# Fitting an antibody to a DNA-binding protein

The target, a DNA-binding protein, poses a mixed chemical problem. Its helices and loops place greasy side chains beside positively charged ones, so a binder has to cover the former without stranding the latter away from water.

Target sequence: MKHDNDNGPRLLGRREAAAYCGIAESTFSMWVATMKMPRPIAGTRKWDKRAIDSRLDELSGLGTNDNEDPYEKWMRENAGSA

Starting antibody Fv: VH: EVQLVQSGAEVKKPGESLKISCKGSGYTFISYWIGWVRQMPGKGLEWMGIIDPDDSDTRYSPSFQGQVTISADKSITTAYLQWSSLKASDTAMYYCARGAEIKGKLTAYWGQGTLVTVSS VL: DIVMTQTPLSSPVTLGQPASISCRSSQSVLFLGVYDDLSWLQQRPGQPPRLLIYKASNRASGVPDRFSGSGAGTDFTLKISRVEAEDVGVYYCMQTGQLPFTFGGGTKVEIK

Here is the predicted structure of the unmutated complex.
Amino acid sequence: MKHDNDNGPRLLGRREAAAYCGIAESTFSMWVATMKMPRPIAGTRKWDKRAIDSRLDELSGLGTNDNEDPYEKWMRENAGSA
Amino acid sequence: EVQLVQSGAEVKKPGESLKISCKGSGYTFISYWIGWVRQMPGKGLEWMGIIDPDDSDTRYSPSFQGQVTISADKSITTAYLQWSSLKASDTAMYYCARGAEIKGKLTAYWGQGTLVTVSS
Amino acid sequence: DIVMTQTPLSSPVTLGQPASISCRSSQSVLFLGVYDDLSWLQQRPGQPPRLLIYKASNRASGVPDRFSGSGAGTDFTLKISRVEAEDVGVYYCMQTGQLPFTFGGGTKVEIK
């Protein structure tokens, strides 16, 4: 399994960030306004895809544990998925 | 430190225009939405709307859509609330506010309030 | 719009005794099954509002531990375990789950 699937740009405009999340642009903007999504990088009107991924990981329970063995983490995340 | 400083109290007559301000300092102004809240005398809080000062994306409560204008000038780190024609029913305290997550805990910063009195 | 209903409207309390404030939303404020977008604010006489509780149960920085929030979905409670004189004021629940943000009508806590 690849750690990162970065087949597109890392910095996303609002429309592209919403599409990346699979939600309407207005929903994405509402989520930003209600602090459910990260803020854009100041002055750029662009979102860092990794910041979006980090927030989605927190919401889905996929948070990073730096003390966990990477192999054990992979096994846990893939053993029950389908 | 983070501060939101509002313009001073206003005494106006019906039909006059007014623009009150909220100056942010101690933080990166364009990184946070700014909200406006009304509190009529002796009444509760009412959310009026928010603005993203980076691109001026503005969202209004339906109760205030078309009644006020929310704007920002990021060059002077200031948000505004504006009426083109005041009514006596606009008499209220007006607060600006922003939220922030600092060190994993949510905080909120509120301006000191601007009292607007509209009377004949 | 999500309607926020607070009870009671007024809560006179003897110093040192508990107070309990209820807030009910017309729709769930649970975000994606993860947390409730429900905050509690305190407004002391003559002051701007102050954040007490966010995400239903988390105390904001500097808030004493006698304040606690609980509940989920549509029913929420703010408790003050031992009311002190400085706790006099009006308490509001606020939902930030969707626009427009909405407040409860407020509950006045006062010393009897």
């Amino acid at each position: 399994m690849k750690h990162d699937n970065d087949n597109g740009p890392r910095l996303l405009g609002r429309r592209e960030a919403a599409a990346y999340c699979g939600i309407a642009e207005s929903t994405f903007s509402m989520w930003v306004a209600t602090m459910k999504m990260p803020r854009p990088i100041a002055g750029t009107r662009k979102w860092d895809k990794r910041a979006i991924d980090s927030r989605l990981d927190e919401l889905s329970g996929l948070g990073t544990n730096d003390n966990e063995d990477p192999y054990e983490k992979w096994m846990r995340e893939n053993a029950g998925s389908a | 430190e983070v501060q939101l400083v509002q313009s001073g109290a206003e005494v106006k007559k019906p039909g006059e225009s007014l623009k009150i301000s909220c100056k942010g300092s101690g933080y990166t102004f364009i990184s946070y939405w700014i909200g406006w809240v009304r509190q009529m005398p002796g009444k509760g809080l009412e959310w009026m709307g928010i603005i993203d000062p980076d691109d001026s994306d503005t969202r209004y409560s339906p109760s205030f859509q078309g009644q006020v204008t929310i704007s920002a000038d990021k060059s002077i780190t200031t948000a505004y609330l504006q009426w083109s024609s005041l009514k006596a029913s606009d008499t209220a305290m007006y607060y600006c506010a922003r939220g922030a997550e600092i060190k994993g805990k949510l905080t909120a910063y509120w301006g000191q309030g601007t009292l607007v009195t509209v009377s004949s | 719009d999500i309607v926020m209903t607070q009870t009671p409207l007024s809560s006179p309390v003897t110093l040192g005794q508990p107070a309990s404030i209820s807030c009910r939303s017309s729709q769930s404020v649970l975000f994606l099954g993860v947390y409730d977008d429900l905050s509690w604010l305190q407004q002391r006489p003559g002051q701007p509002p102050r954040l007490l509780i966010y995400k239903a149960s988390n105390r904001a920085s500097g808030v004493p531990d006698r304040f606690s929030g609980s509940g989920a979905g549509t029913d929420f409670t703010l408790k003050i375990s031992r009311v002190e004189a400085e706790d006099v004021g009006v308490y509001y629940c606020m939902q930030t789950g969707q626009l427009p943000f909405t407040f409860g009508g407020g509950t006045k806590v006062e010393i009897k």

All structures and binding effects here are computed, not measured, and may be mistaken. Numbering is sequential along each chain. Antibody residues carry VH or VL, and unprefixed residues belong to the target. Each step compares a variant with the current lead, initially the starting design.

## Step 1: VL T96Y and VL G97E

Q: What do two larger side chains do in CDR-L3?

A: Predicted affinity holds level, and the start remains the current lead. VL Y96 keeps threonine's backbone hydrogen bond to K36, a bond that needs no particular side chain. VL E97 loses glycine's bond to K36 and only grazes it and M30.

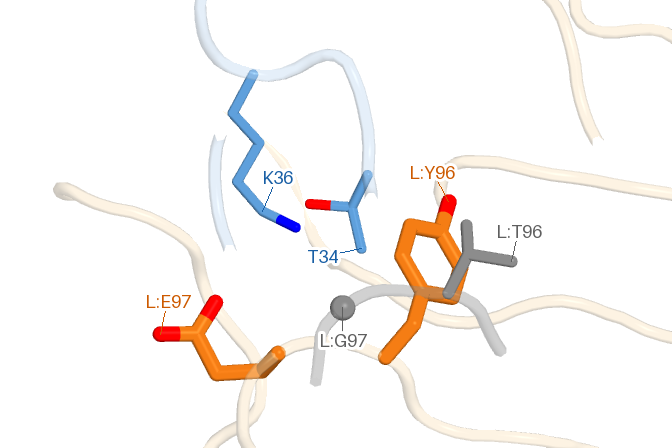
VL T96Y and VL G97E near T34 and K36, with old side chains gray, new ones orange and target residues blue. The close-ups each come from a single predicted structure, whose polar contacts are dashed; the discussion ignores those that don't recur across predictions.

## Step 2: VH D57E and VH E101M

Q: How about a longer acid in CDR-H2 and a methionine in CDR-H3?

A: The pair is predicted to stabilize the complex, and both swaps carry forward. VH D57 hardly reaches R14, whereas glutamate, one carbon longer, forms a salt bridge with it. VH position 101 trades a faint contact with R55 for one with M35, and the pose shifts, bringing VH W33 against R39. The salt bridge is a plausible cause, though neither swap is tested alone.

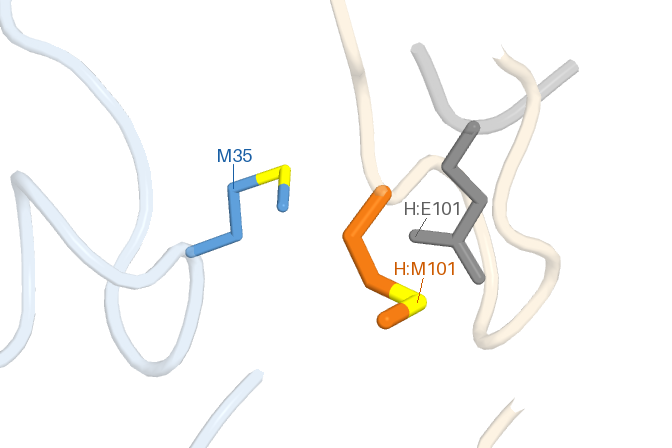
VH E101M near M35, with the old binder overlaid on the new pose.

## Step 3: VH D54K and VL S61T

Q: What follows a charge reversal in CDR-H2 and an extra methyl in CDR-L2?

A: Predicted affinity falls sharply, and no reliable pose emerges. In the current lead, VH D54 hydrogen-bonds to the G43 backbone, while VL S61 merely brushes G80. Lysine beside an arginine-bearing target loop seems the likelier problem.

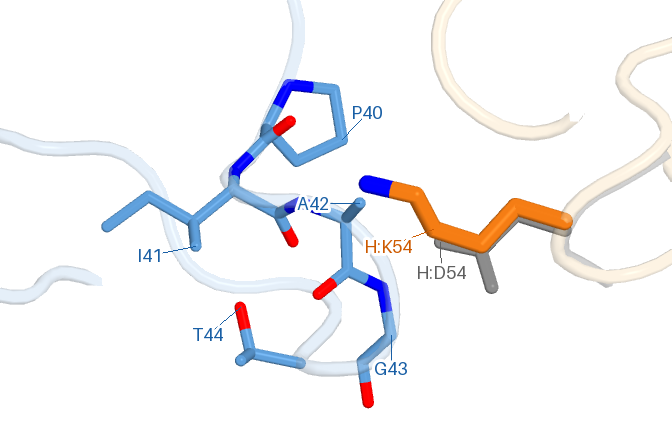
VH D54K overlaid on the earlier pose, beside P40 through T44.

## Step 4: VH K105N and VL L99S

Q: What if CDR-H3 and CDR-L3 each take a small polar residue?

A: These swaps are predicted to destabilize the complex greatly, leaving its geometry uncertain. VH K105 has no stable target contact to lose, but VL L99 rests against M30 and T34. Serine is probably too small and polar to replace it.

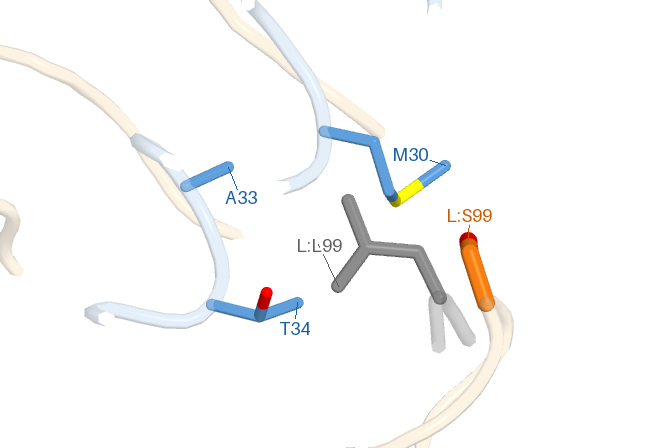
VL L99S placed on the earlier pose, near M30, A33 and T34.

## Step 5: VH W33D and VL L99K

Q: How do charges fare in place of hydrophobic residues in CDR-H1 and CDR-L3?

A: Predicted affinity plunges, with no trustworthy pose to inspect. The old VH W33 covers A33 and R39, and VL L99 covers M30 and T34. Burying charges against the nonpolar parts of these patches is presumably costly.

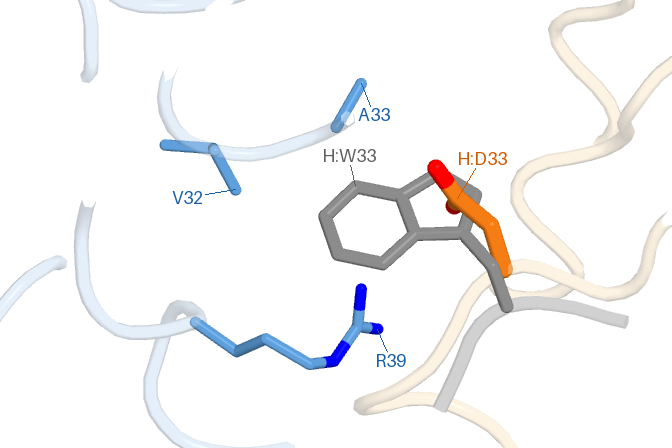
VH W33D superimposed on the earlier pose, with V32, A33 and R39.

## Step 6: VH S31Q and VH D54S

Q: What comes of glutamine in CDR-H1 and serine in CDR-H2?

A: The result is a large fall in predicted affinity and an unresolved pose. In the current lead, VH S31 bonds to R39 through its backbone, and VH D54 bonds to G43. No positive charge is added this time, so simply losing the acid may matter, although glutamine's bulk could also contribute.

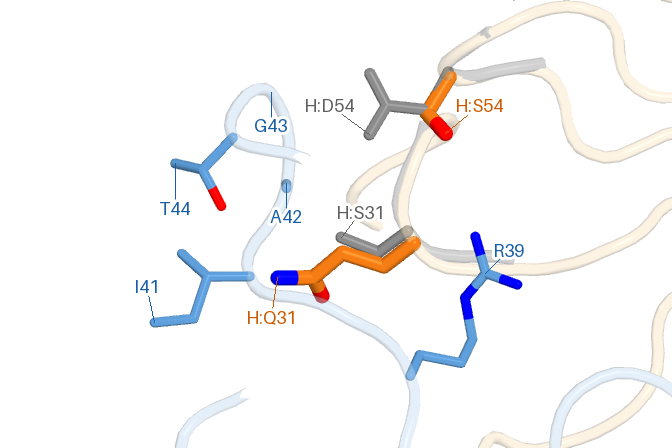
VH D54S and VH S31Q laid on the earlier pose, near R39, A42 and G43.

## Step 7: VH W33M and VL L30N

Q: What happens with a flexible chain replacing a CDR-H1 ring, plus asparagine in CDR-L1?

A: Predicted affinity rises, making this the current lead. VH M33 keeps tryptophan's contact with A33 but releases R39, while VL position 30 has no steady contact before or after. The pose shifts, setting VH D54 against A42 and VH R59 near the like-charged R14. A slimmer residue at VH position 33 may let the neighboring loop settle better.

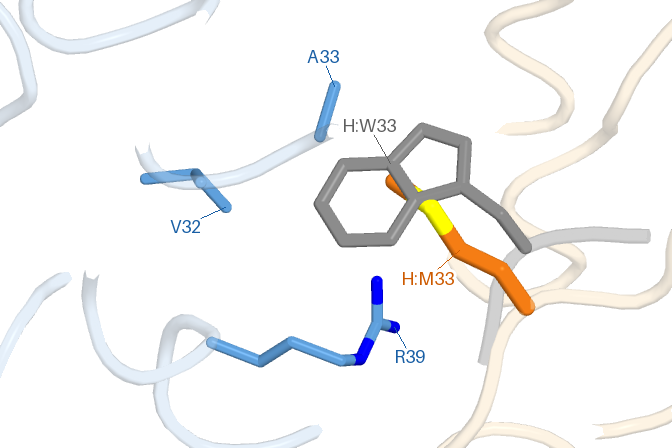
VH W33M beside V32, A33 and R39.

## Step 8: VH R59K and VL L99F

Q: What do swaps within the same chemical class do in CDR-H2 and CDR-L3?

A: They are predicted to destabilize the complex severely. VH K59 leaves R14 and finds no steady partner. VL F99 touches M30 and A33 where leucine touches M30 and T34, the pose moves, and VL G97 loses its backbone bond to K36. The ring may fit poorly enough to outweigh any relief from charge repulsion.

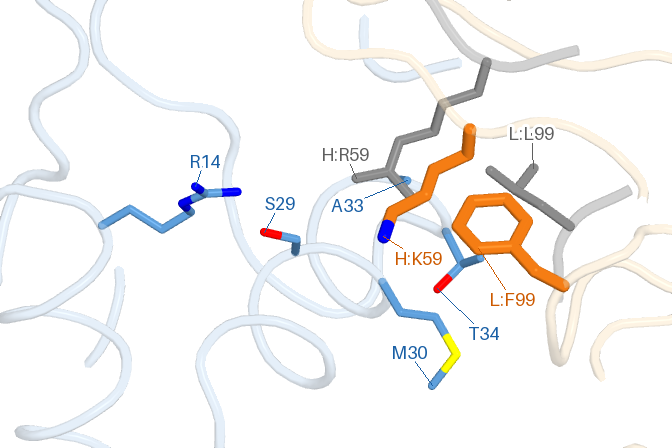
VL L99F and VH R59K with R14, S29, M30, A33 and T34.

## Step 9: VH M33N and VH G99F

Q: How does a small amide in CDR-H1 combine with a new ring in CDR-H3?

A: Predicted affinity goes up, and both swaps join the current lead. VH N33 exchanges methionine's packing against A33 for a hydrogen bond to R39. VH F99 presses against M35, which glycine scarcely reaches. VL T96 and VL F101 also close around M35 as VH M101 lets go, and VL Y35 meets L59. Better burial of the target's greasy M35 is a reasonable explanation.

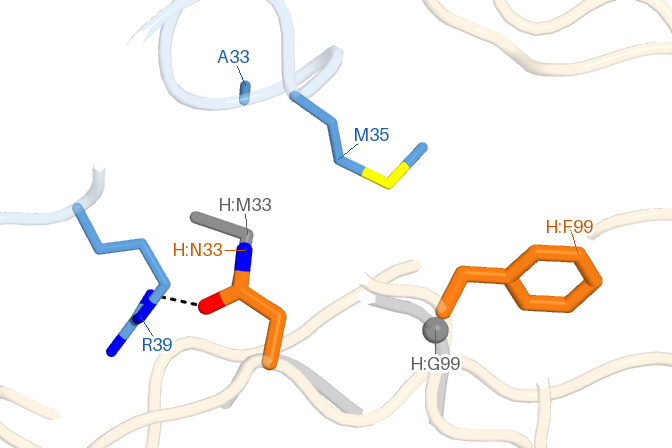
VH M33N and VH G99F near A33, M35 and R39.

## Step 10: VH N33W and VL D37S

Q: What if tryptophan returns to CDR-H1 while CDR-L1 takes a serine?

A: Predicted affinity falls. VH W33 lies against A33 and R39 in place of asparagine's hydrogen bond, and VL S37 reduces a salt bridge with K36 to a hydrogen bond. Contacts from VH R59 to A33, VL Y35 to L59 and VL G97 to K36 also disappear. Added bulk and lost charge pairing could both contribute.

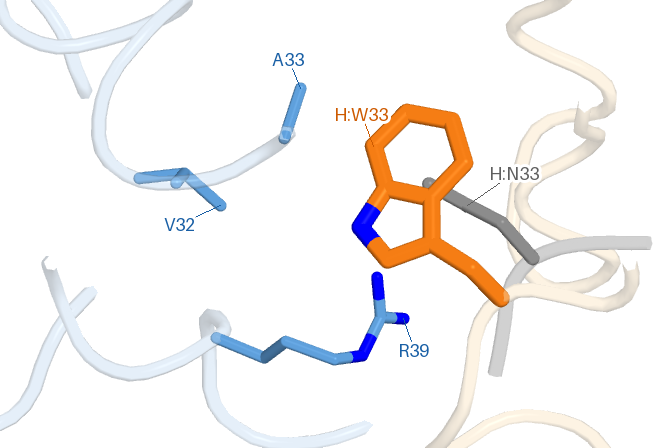
VH N33W alongside V32, A33 and R39.

## Step 11: VH R59I and VL Y35E

Q: Does a more negative net charge across CDR-H2 and CDR-L1 matter?

A: Predicted affinity is essentially unchanged, so the current lead stays. VL E35 gains a salt bridge with R55 but gives up tyrosine's packing against L59, and VL K55 now sits near the like-charged R55. VH I59 only skims A33, where arginine rests against it. Gains and losses may cancel.

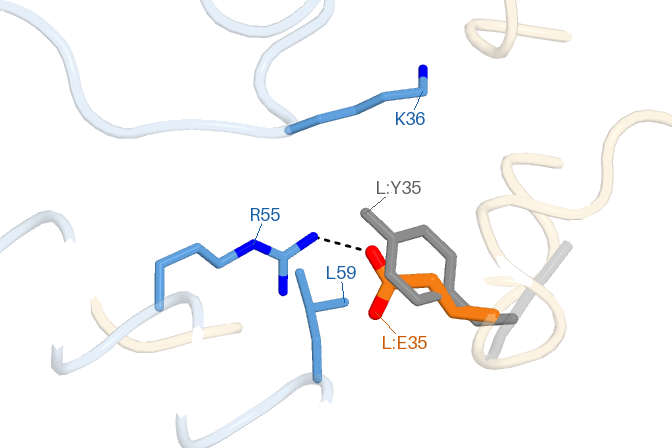
VL Y35E with K36, R55 and L59.

## Step 12: VH D54R and VL F101Y

Q: What is the effect of arginine in CDR-H2 and an added hydroxyl in CDR-L3?

A: Together they are predicted to destabilize the complex strongly. VH R54 keeps the A42 contact and bonds to the backbone of P40 instead of G43, but brings positive charge close to R39. VL Y101 retains T34 and loses M35, while VL T96 also leaves M35 and VL Y35 leaves L59. Repulsion and poorer packing are both plausible causes.

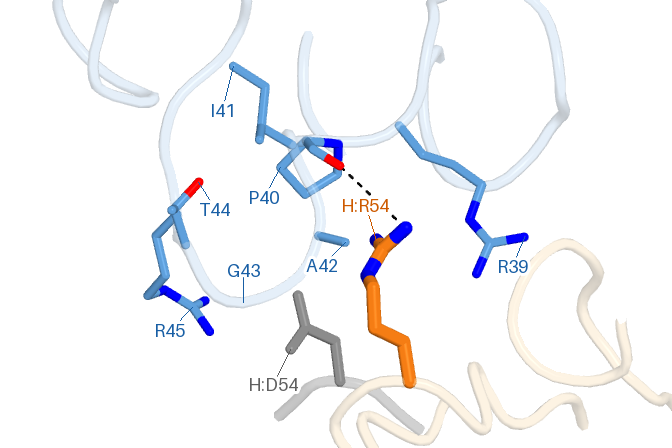
VH D54R beside the target stretch from R39 to R45.

## Step 13: VL F31V and VL F101L

Q: How do aliphatic side chains compare with rings in CDR-L1 and CDR-L3?

A: They lower predicted affinity. VL F31 spans W31, K36 and L59, but valine reaches only K36. VL L101 loses the ring's hold on T34 and M35. New contacts from VH M101 to M35 and VL L32 to L59 apparently cannot replace those broad aromatic faces.

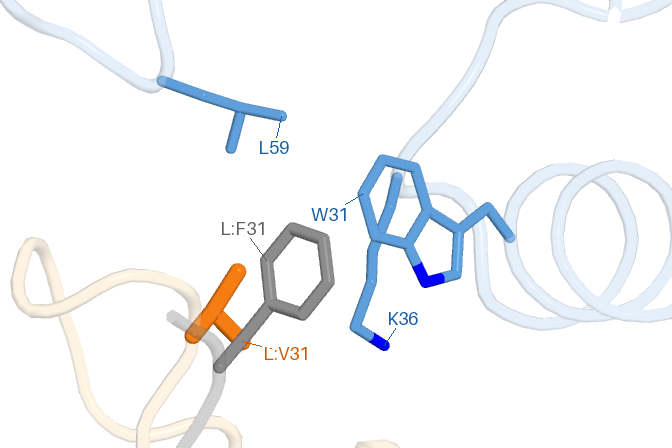
VL F31V near the target's W31, K36 and L59.

## Step 14: VH D54Y and VL G97R

Q: Where do tyrosine in CDR-H2 and arginine in CDR-L3 take the design?

A: This pair is predicted to destabilize the complex. VH Y54 keeps the G43 bond and lies along G43, T44 and R45 rather than A42. VL R97 preserves the backbone bond to K36. Elsewhere, VH I30 loses its bond to R39 and VL Y35 leaves L59. The binder's more positive charge may also suit this basic site poorly.

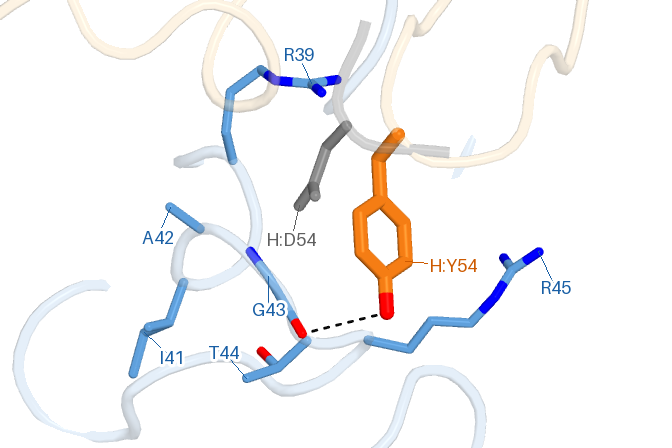
VH D54Y with R39 and I41 through R45.

## Step 15: VH N33V and VL T96Y

Q: What changes with valine in CDR-H1 and tyrosine in CDR-L3?

A: Predicted affinity stays about the same, and neither swap is kept. VH V33 only brushes R39, losing the hydrogen bond, while VL Y96 keeps M35 but drops the backbone bond to K36. This suggests asparagine's bond is dispensable and hints that VH F99 matters more in step 9.

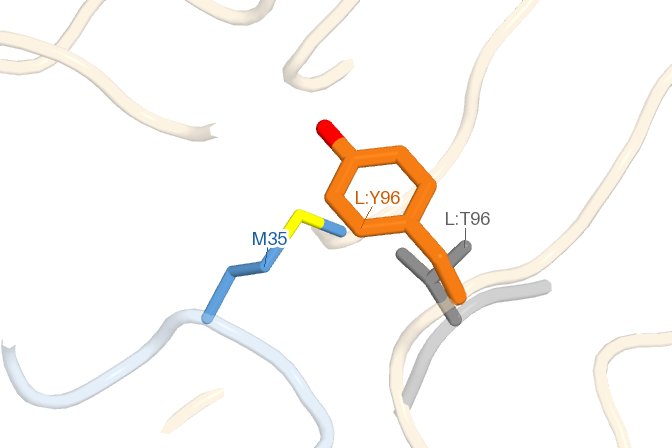
VL T96Y next to M35.

## Step 16: VH D55Y and VL L32Y

Q: How does the complex respond to tyrosines in CDR-H2 and CDR-L1?

A: Its predicted affinity drops. VH Y55 lies against P40 and R45 and bonds to the R45 backbone, but aspartate's salt bridge to R45 is gone. VL Y32 touches W31 just as leucine does, which makes the lost charge pair the likelier cause.

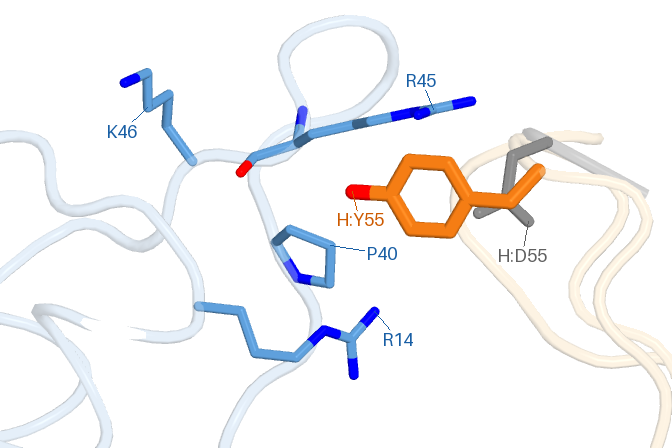
VH D55Y among R14, P40, R45 and K46.

## Step 17: VH D54Q and VL F31Q

Q: What do glutamines do in CDR-H2 and CDR-L1?

A: Predicted affinity falls steeply. VH Q54 bonds to the G43 and T44 backbones but lacks aspartate's charge and A42 contact. VL Q31 keeps K36 while losing W31 and L59. VL L32 picks up L59, but VL T96 loses its bond to K36. An extra hydrogen bond at VH position 54 seems poor compensation for an acid and a ring.

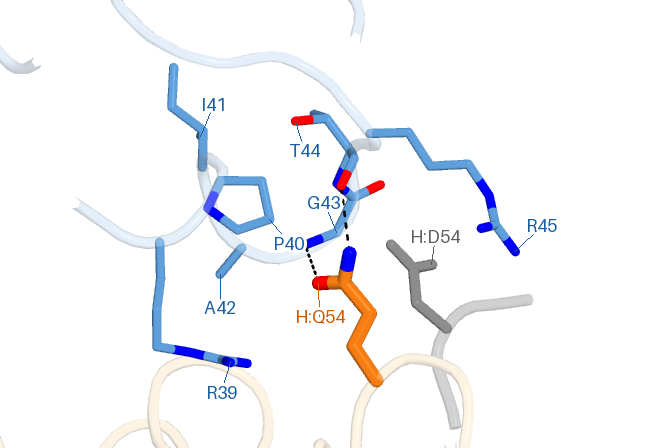
VH D54Q alongside R39 through R45.

## The overall lead: VH W33N, D57E, G99F and E101M with VL L30N

The step 9 design ranks best, with predicted affinity far above that of the start and a confidently modelled interface.

Final sequence: VH: EVQLVQSGAEVKKPGESLKISCKGSGYTFISYNIGWVRQMPGKGLEWMGIIDPDDSETRYSPSFQGQVTISADKSITTAYLQWSSLKASDTAMYYCARFAMIKGKLTAYWGQGTLVTVSS VL: DIVMTQTPLSSPVTLGQPASISCRSSQSVNFLGVYDDLSWLQQRPGQPPRLLIYKASNRASGVPDRFSGSGAGTDFTLKISRVEAEDVGVYYCMQTGQLPFTFGGGTKVEIK

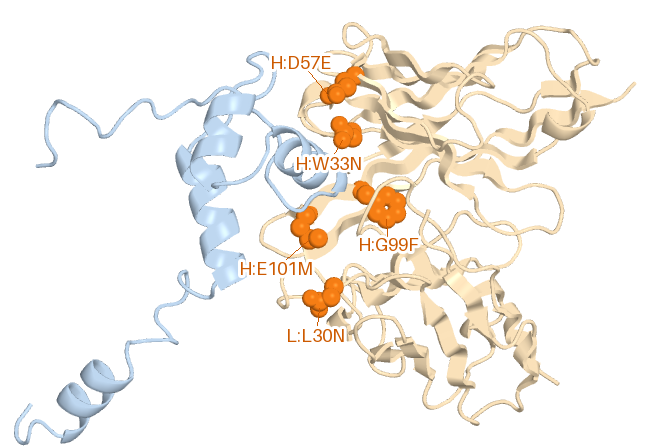
The whole final complex, with the target pale blue, the binder pale orange and side chains that differ from the start as orange spheres.

## What this target wants from a binder

Because the swaps come in pairs, preferences at single positions are inferences. Facing the target's arginines, the predictions favor an acidic CDR-H2: VH D52 pairs with R39 and R45, VH D55 with R45, and VH E57 with R14. VH D54 fits against A42 and G43, and every variant replacing it loses predicted affinity. Nearby, the backbones of VH I30 and VH S31 hold R39, and VH position 33 appears to prefer an uncharged residue smaller than tryptophan.

Over the greasy patches, the predictions favor well-sized hydrophobic residues. VH F99, VH L106 and VL F101 surround M35, the VL F31 ring spans W31, K36 and L59, and VL L99 covers M30 and T34. The charge of K36 is met by VL D37 and the backbones of VL T96 and VL G97.

The predictions argue against removing the acids at VH positions 54 and 55 or VL position 37, shrinking the VL phenylalanines, or making VL L99 polar, charged or aromatic. They favor a binder that pairs the target's positive charges while keeping its nonpolar surface snugly covered.